# Mutating a minibinder against a HigA family antitoxin

The target is a HigA family addiction module antitoxin from an uncultured Roseobacter species.

Target sequence: MIALANPRHPREILSVEFIDKMKLTSKSVADSVFLAEDDIESIIAGTIDFTADLALRLSAFFGTTPDFWTALQQSYDLSLVRGNDRLQAKLGRIVPTMAIDIQRSTPY

Starting binder: QSLLDLFRSSARELRELIREYERMEGRAKSPEQYRIYKRFRRILKEFLEALEEEEEEEEEEEEEEEEEEN

Modelled complex:
């Protein structure tokens, strides 16, 4: 449960460090990158993830490299895994597909 | 162990990206462009430091386990 240095979610980077700091709006960004305003709002609200498509559009508009956004997303996702003891316990209980196939698909 | 490998791989990728932004800063054509690239690099460094802290904690746990088994 110790997440001493959780990075900010990339949606927070987009909203705080880019949109707000440059005094833009979700609509103006969406128009500039040929997305619907709702798409930008959904990303900021955290209901959809950063995709390669989004990373390319944002990089072209804001002047980052494309991997800026995907690297932030990957780093954030990894930071959540270490503190997730429930996930680690469940991983030990996943049966590899070859073991399942051997046990269940050998009628003869 | 595979989690430590993932942290190391992601951290290596971030370090390479940070170096790329350092080069972009050195080629910046205006003070504004320099400040923007520097800001992007600082954001990347924030994420790298978090991964490095996770990596360090994982290594310490492995070291402690080895000492306790003696």

All structures and binding effects described here were computed, and none was measured.

## L17Y/E46I

L17Y/E46I gave what is likely a far poorer binder than the starting design, which remained the template. Originally, binder L17 on helix 1 lay against target D67, and E46 on helix 2 formed a salt bridge with target R8. The variant had no reliable bound structure. Isoleucine cannot pair with a charge and tyrosine needs more room than leucine, so either mutation could have been responsible.

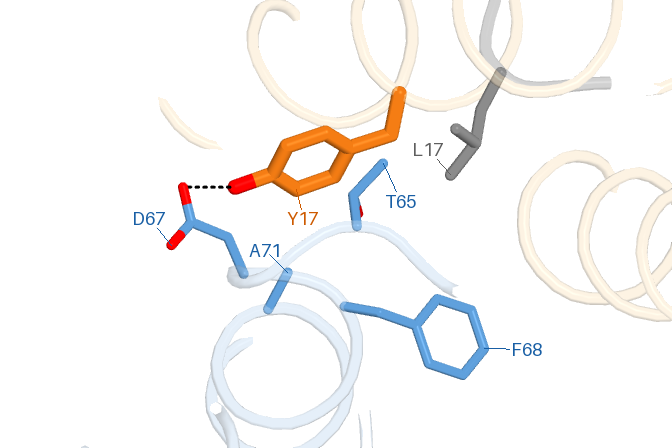
L17Y near target T65, D67, F68 and A71, with the old side chain gray, the new one orange and target residues blue. The close-ups each come from a single predicted structure, whose polar contacts are dashed; some don't hold up in repeat predictions, and the text doesn't count them.

## E54L/E58Q

After E54L/E58Q, the binder was predicted to hold the target more tightly than the template did. Both helix 2 glutamates had formed salt bridges with target R82. L54 instead packed against target L78, S79 and R82, while Q58 made no lasting contact. Binder E53 took over a bridge to R82 as E61 lost one, and S10 gained a hydrogen bond to target Q74.

With so many acids around one arginine, some were probably redundant, and leucine could cover the nonpolar surface beside it. The pair became the new template.

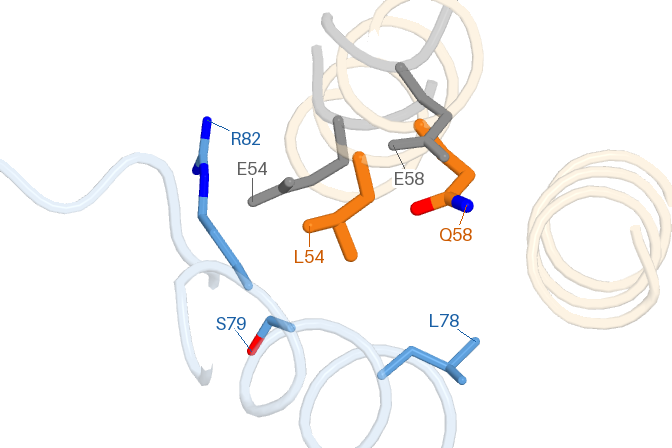
E54L/E58Q with target L78, S79 and R82.

## E13P/R39I

Introduced into this template, E13P/R39I was a major setback for predicted binding. Binder E13 had only grazed target Q74, but R39 had made a salt bridge with target E17 and a hydrogen bond to its backbone. Neither replacement kept a steady contact. Besides the lost charge pair, a proline within helix 1 removes a backbone hydrogen bond donor and may have distorted the helix.

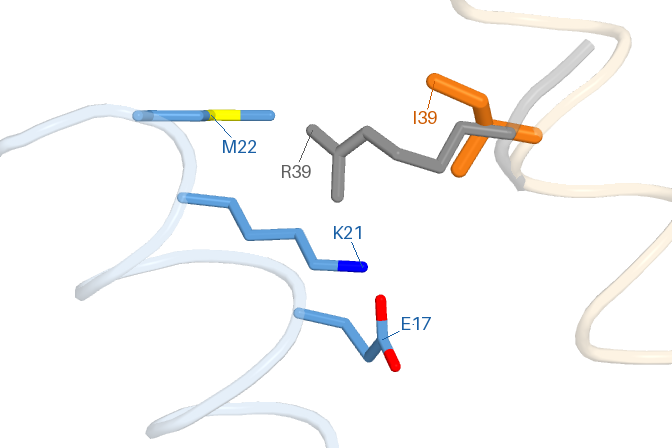
R39I with target E17, K21 and M22.

## E20Y

The modelled grip of the E20Y variant neither tightened nor loosened. Binder E20, on helix 1, had sat close to the like charge of target D67. Tyrosine removed that pairing and packed on target T65, but binder Y21 and M24 stopped packing there, and E13 moved near D67. This looked like an exchange of contacts with no net gain, and the template kept E20.

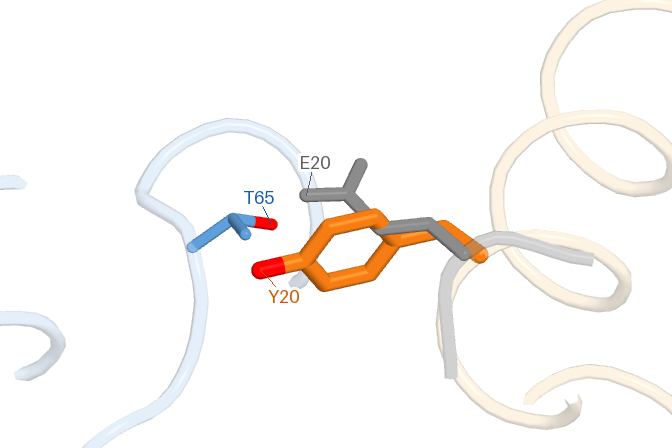
E20Y beside target T65.

## R39I/E46M

R39I/E46M likely made a poorer binder than the template and was dropped. Binder I39 again lacked arginine's bonds to target E17, and M46 only brushed target R8 and I13 where glutamate had bridged to R8. Binder L54 also came off target L78. Trading charge pairs for nonpolar side chains that found little to pack on plausibly explains the loss. The milder decline than with E13P/R39I suggests that proline had added damage there.

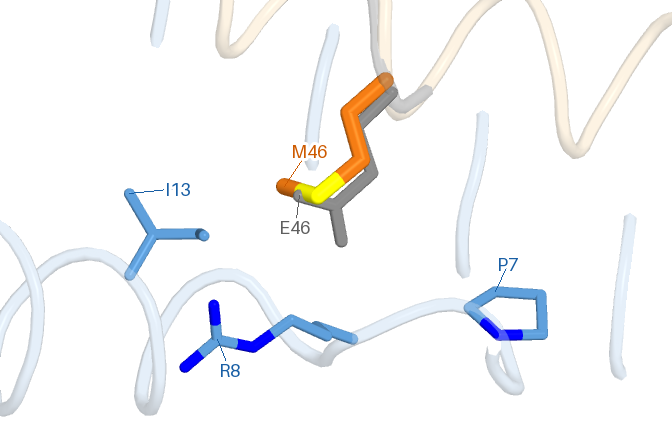
E46M with target P7, R8 and I13.

## I43R

With I43R, the binder was expected to hold on far more loosely than the template. Binder I43, on helix 2, had nestled among target I13, E17, F68 and L72, a mostly hydrophobic patch. The arginine variant could not be placed on the target with confidence. Despite the nearby E17, a long, charged side chain probably fits poorly here and is costly to shield from water.

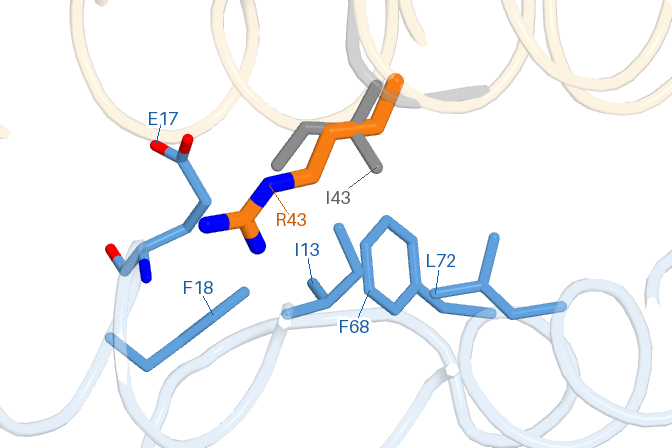
I43R laid onto the template's pose, with target I13, E17, F18, F68 and L72.

## I43V/E46D

I43V/E46D was a large setback for computed binding. Each mutation keeps the binder residue's chemistry but removes a carbon, and no dependable pose emerged. Valine may have underfilled the patch at target I13, F68 and L72, or aspartate may have fallen short of target R8. Since they came together, neither can be singled out.

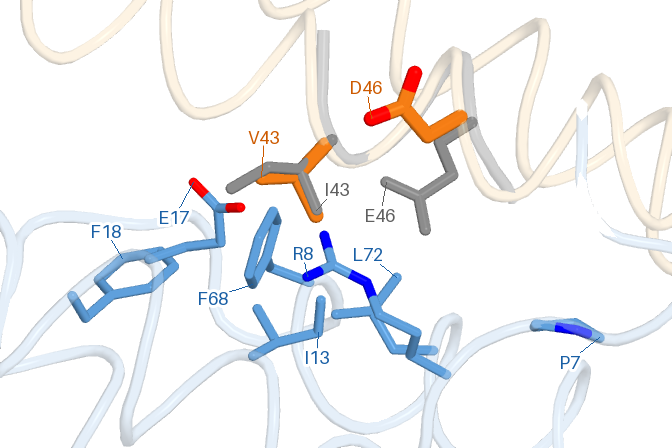
I43V/E46D with target P7, R8, I13, E17, F18, F68 and L72.

## L14F/F40V

The predicted grip of the L14F/F40V variant tightened. On helix 1, binder L14 had hardly reached target A71, whereas F14 packed against A71, L72 and S75. On helix 2, the smaller V40 kept phenylalanine's contacts with target T64 and F68 but gave up F18. Binder L3 and F7 gained packing on target R82, and I36 on M22, while the hydrogen bonds from binder S10 and R39 disappeared.

Adding bulk on one helix and trimming the other may have let the binder settle more snugly. Both mutations entered the template.

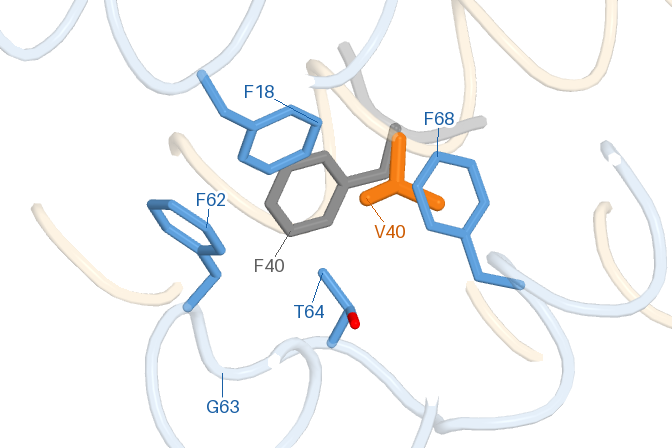
F40V with target F18, F62, G63, T64 and F68.

## I43N

I43N produced what is likely a much poorer binder than the template. The packing of binder I43 on target I13, E17 and F68 gave way to an uncertain pose. Asparagine is uncharged and near isoleucine in size, so this spot seems to need nonpolar character as well as a suitable volume.

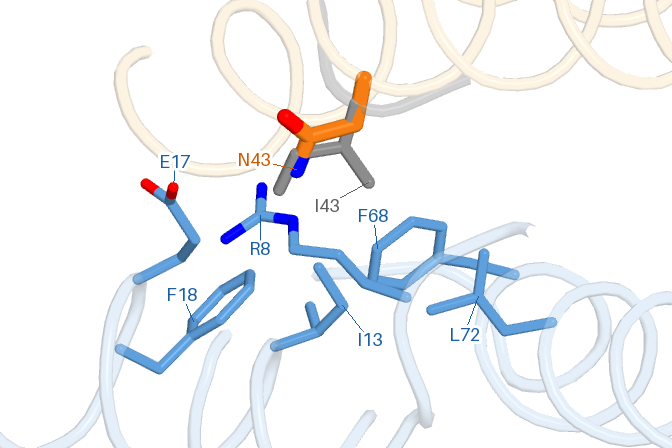
I43N laid onto the template's pose, with target R8, I13, E17, F18, F68 and L72.

## L3H/E13G

After L3H/E13G, the binder held on more loosely in the prediction than the template did. Near the start of helix 1, binder L3 had packed on target V81 and R82. H3 kept V81, reached Q88 and L91, and hydrogen-bonded to Q88, but both it and binder F7 lost R82. G13 gave up faint contacts with target D67, A71 and Q74. Glycine's flexibility may have destabilized the helix enough to outweigh histidine's new contacts. Neither mutation was kept.

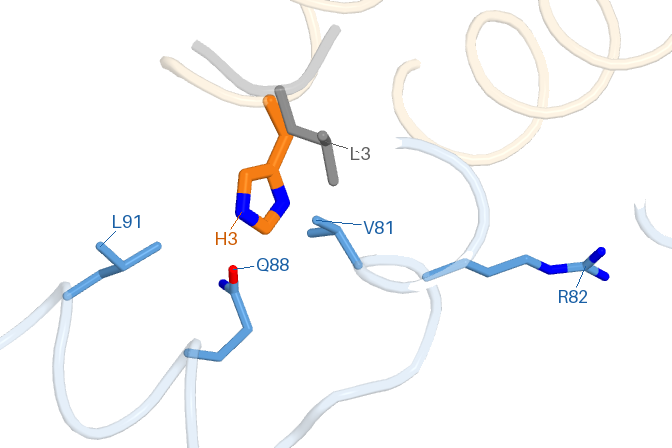
L3H with target V81, R82, Q88 and L91.

## F47Q

On its own, F47Q was an improvement for predicted binding. Binder F47, on helix 2, had packed against target P7, R8, I13 and L72. Glutamine still packed on P7 and L72, and added hydrogen bonds to S75 and the backbone of R8. Binder L54 gained contact with target P7, although Y21, R39 and V40 each lost some packing.

This site has polar groups among its nonpolar ones, and an amide can satisfy them where a phenyl ring cannot. That probably explains the gain, and Q47 joined the template.

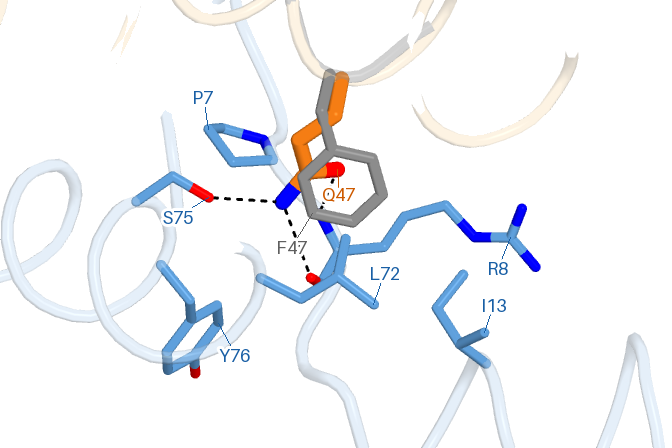
F47Q with target P7, R8, I13, L72, S75 and Y76.

## F7Y/F14L

The computed grip of the F7Y/F14L variant was essentially unchanged. Binder Y7 stayed on target L78 and hydrogen-bonded to its backbone, but lost phenylalanine's packing on R82. Back as leucine, binder position 14 only skimmed target A71 and S75, while Q47 gained a hydrogen bond to the backbone of target L72. Either the new bonds offset the lost packing, or F14 mattered less than its contacts suggested. The template stayed as it was.

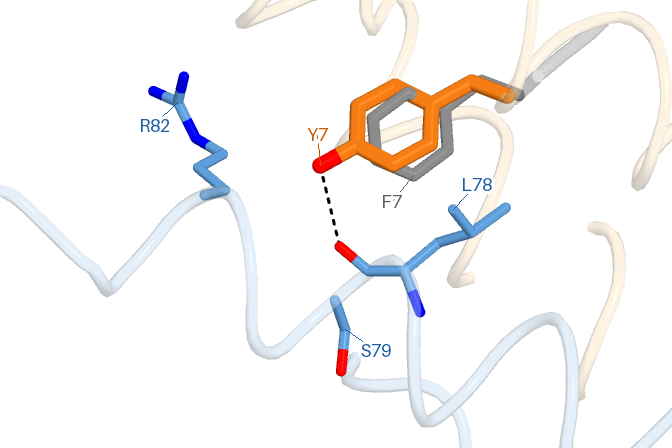
F7Y with target L78, S79 and R82.

## F7L

F7L gave a binder likely on par with the template, and was not adopted. Binder L7 still packed on target L78 but no longer on R82. As with tyrosine, this suggests that covering L78 was the main job here and that an aromatic ring against R82 was optional.

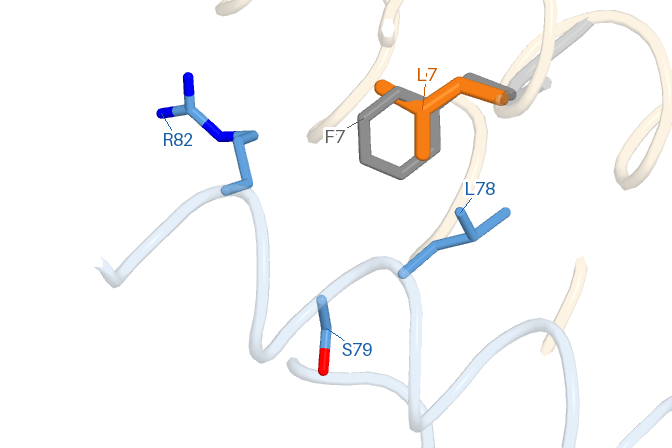
F7L with target L78, S79 and R82.

## E13R/E57K

After E13R/E57K, the binder was modelled to hold on about as tightly as the template. In place of glutamate's faint contacts, binder R13 formed a salt bridge with target D67, hydrogen-bonded to T70 and Q74, and packed on A71. On helix 2, K57 lay against target R82, replacing a salt bridge with a like charge. The two effects may have cancelled, or both may have been small. Neither mutation was carried forward.

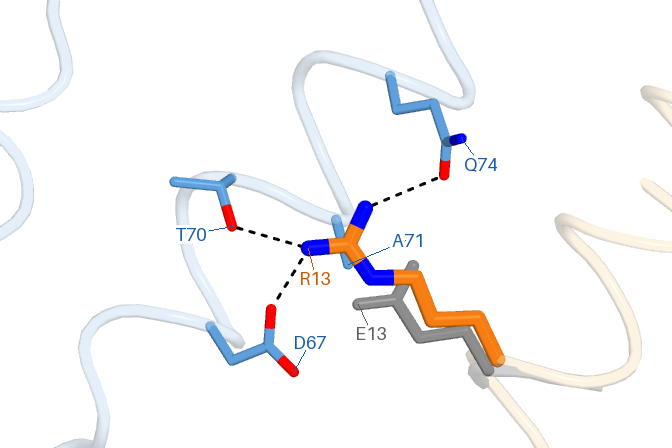
E13R with target D67, T70, A71 and Q74.

## I43H/E57Y

Introducing I43H/E57Y was a severe setback for expected binding, and left no trustworthy pose. The mutations replaced the binder's isoleucine against target I13, E17 and F68, and a glutamate paired with target R82. Histidine's polar ring is the likelier cause, since arginine and asparagine had each been very damaging alone at position 43, while the bridge from position 57 had just been lost without a net penalty.

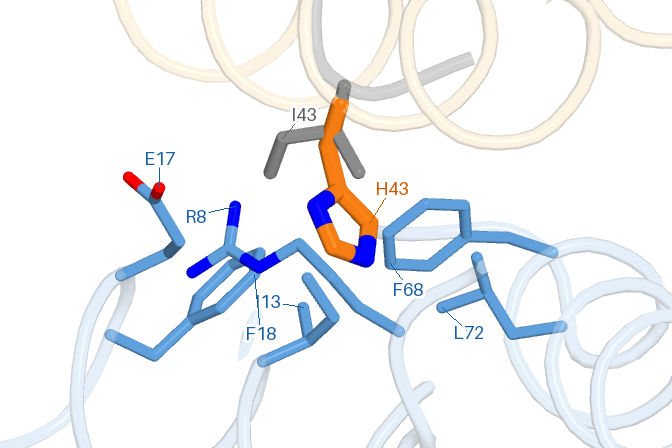
I43H laid onto the template's pose, with target R8, I13, E17, F18, F68 and L72.

## Y37S

The predicted grip of the Y37S variant stayed about level. Binder Y37, on helix 2, had only glanced off target G63, and serine made no steady contact. Binder I43 picked up target F18 while M24 lost T65. The ring apparently contributed little at this edge of the interface, and the template was unchanged.

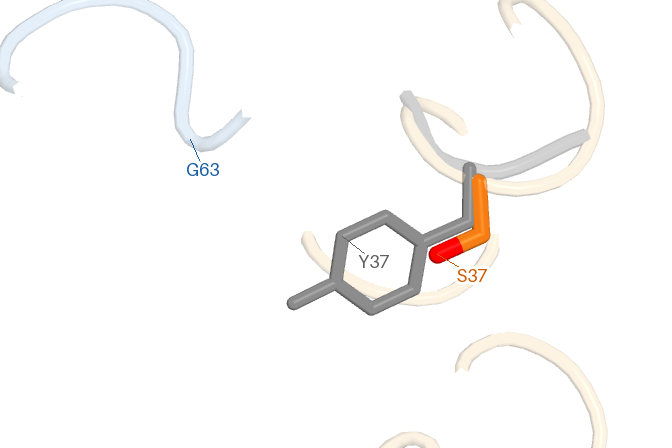
Y37S near target G63.

## F7D/E57M

F7D/E57M likely made a poorer binder than the template and was set aside. Binder D7 formed a salt bridge with target R82 but abandoned L78, and M57 lost glutamate's bridge to R82 without finding another partner. Binder E46 also lost its bridge to target R8, and A50 left P7. Tyrosine and leucine had both kept L78 covered, so uncovering it is a plausible, though not isolated, cause.

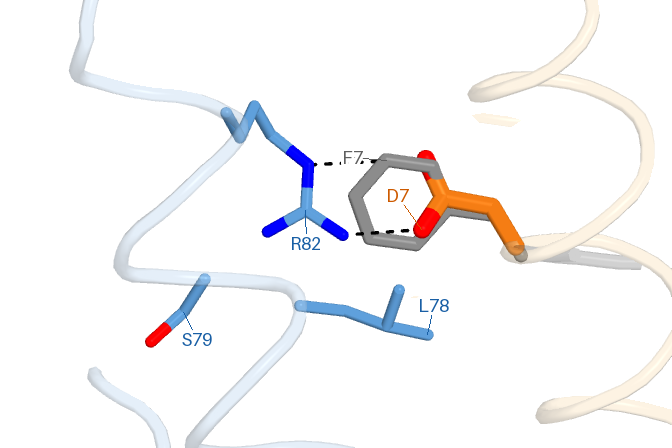
F7D with target L78, S79 and R82.

## E53P

With E53P, the binder was predicted to hold on about as tightly as the template, which kept E53. That glutamate had only lightly touched target L4 and A5, and proline made no lasting contact. There was little to lose at the interface, though the contacts do not explain why helix 2 tolerated a proline.

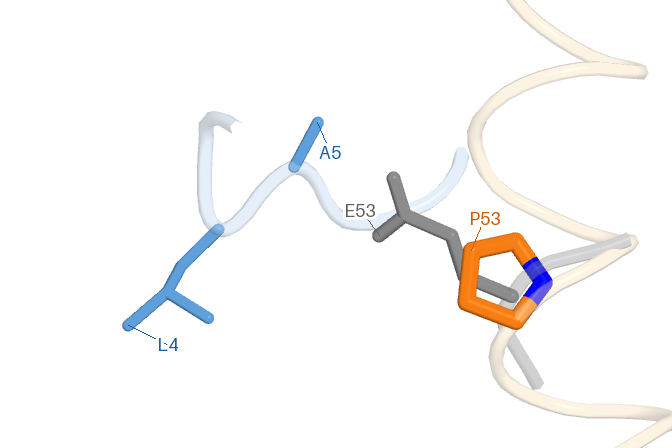
E53P near target L4 and A5.

## The resulting design

The best design combined E54L/E58Q, L14F/F40V and F47Q. It was predicted to bind far better than the starting binder, with a confidently modelled interface.

Final binder: QSLLDLFRSSAREFRELIREYERMEGRAKSPEQYRIYKRVRRILKEQLEALEELEEEQEEEEEEEEEEEN

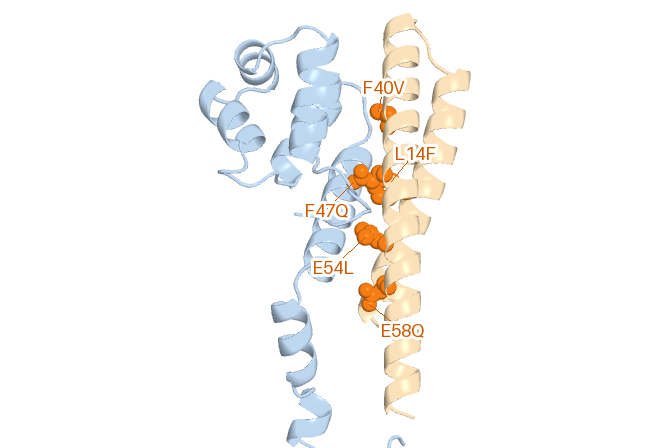
The final complex, with the target pale blue, the binder pale orange and side chains that differ from the start shown as orange spheres.

## What this target wants from a binder

The predictions favor a hydrophobic core around target F68 and I13, supplied by binder I43 with V40 and L44 alongside. Isoleucine at 43 looked especially important, as every variant that replaced it fared far worse. Next to this core they favor glutamine at 47, which can hydrogen-bond to target S75 and the R8 backbone.

Around target L78 and R82, the predictions favor nonpolar packing from binder position 7 (phenylalanine or leucine) and leucine at 54, which arrived together with Q58, over a dense cluster of acids. Phenylalanine at 14 covers target A71, L72 and S75, though its own benefit was never isolated. Binder E46 looks worth keeping opposite target R8, since all variants that changed it declined, albeit always with a second mutation. Positions 20, 37 and 53 each accepted a very different side chain.

The predictions argue against polar or charged residues at binder position 43 and, less firmly, against aspartate at 7, isoleucine at 39, and proline or glycine at 13.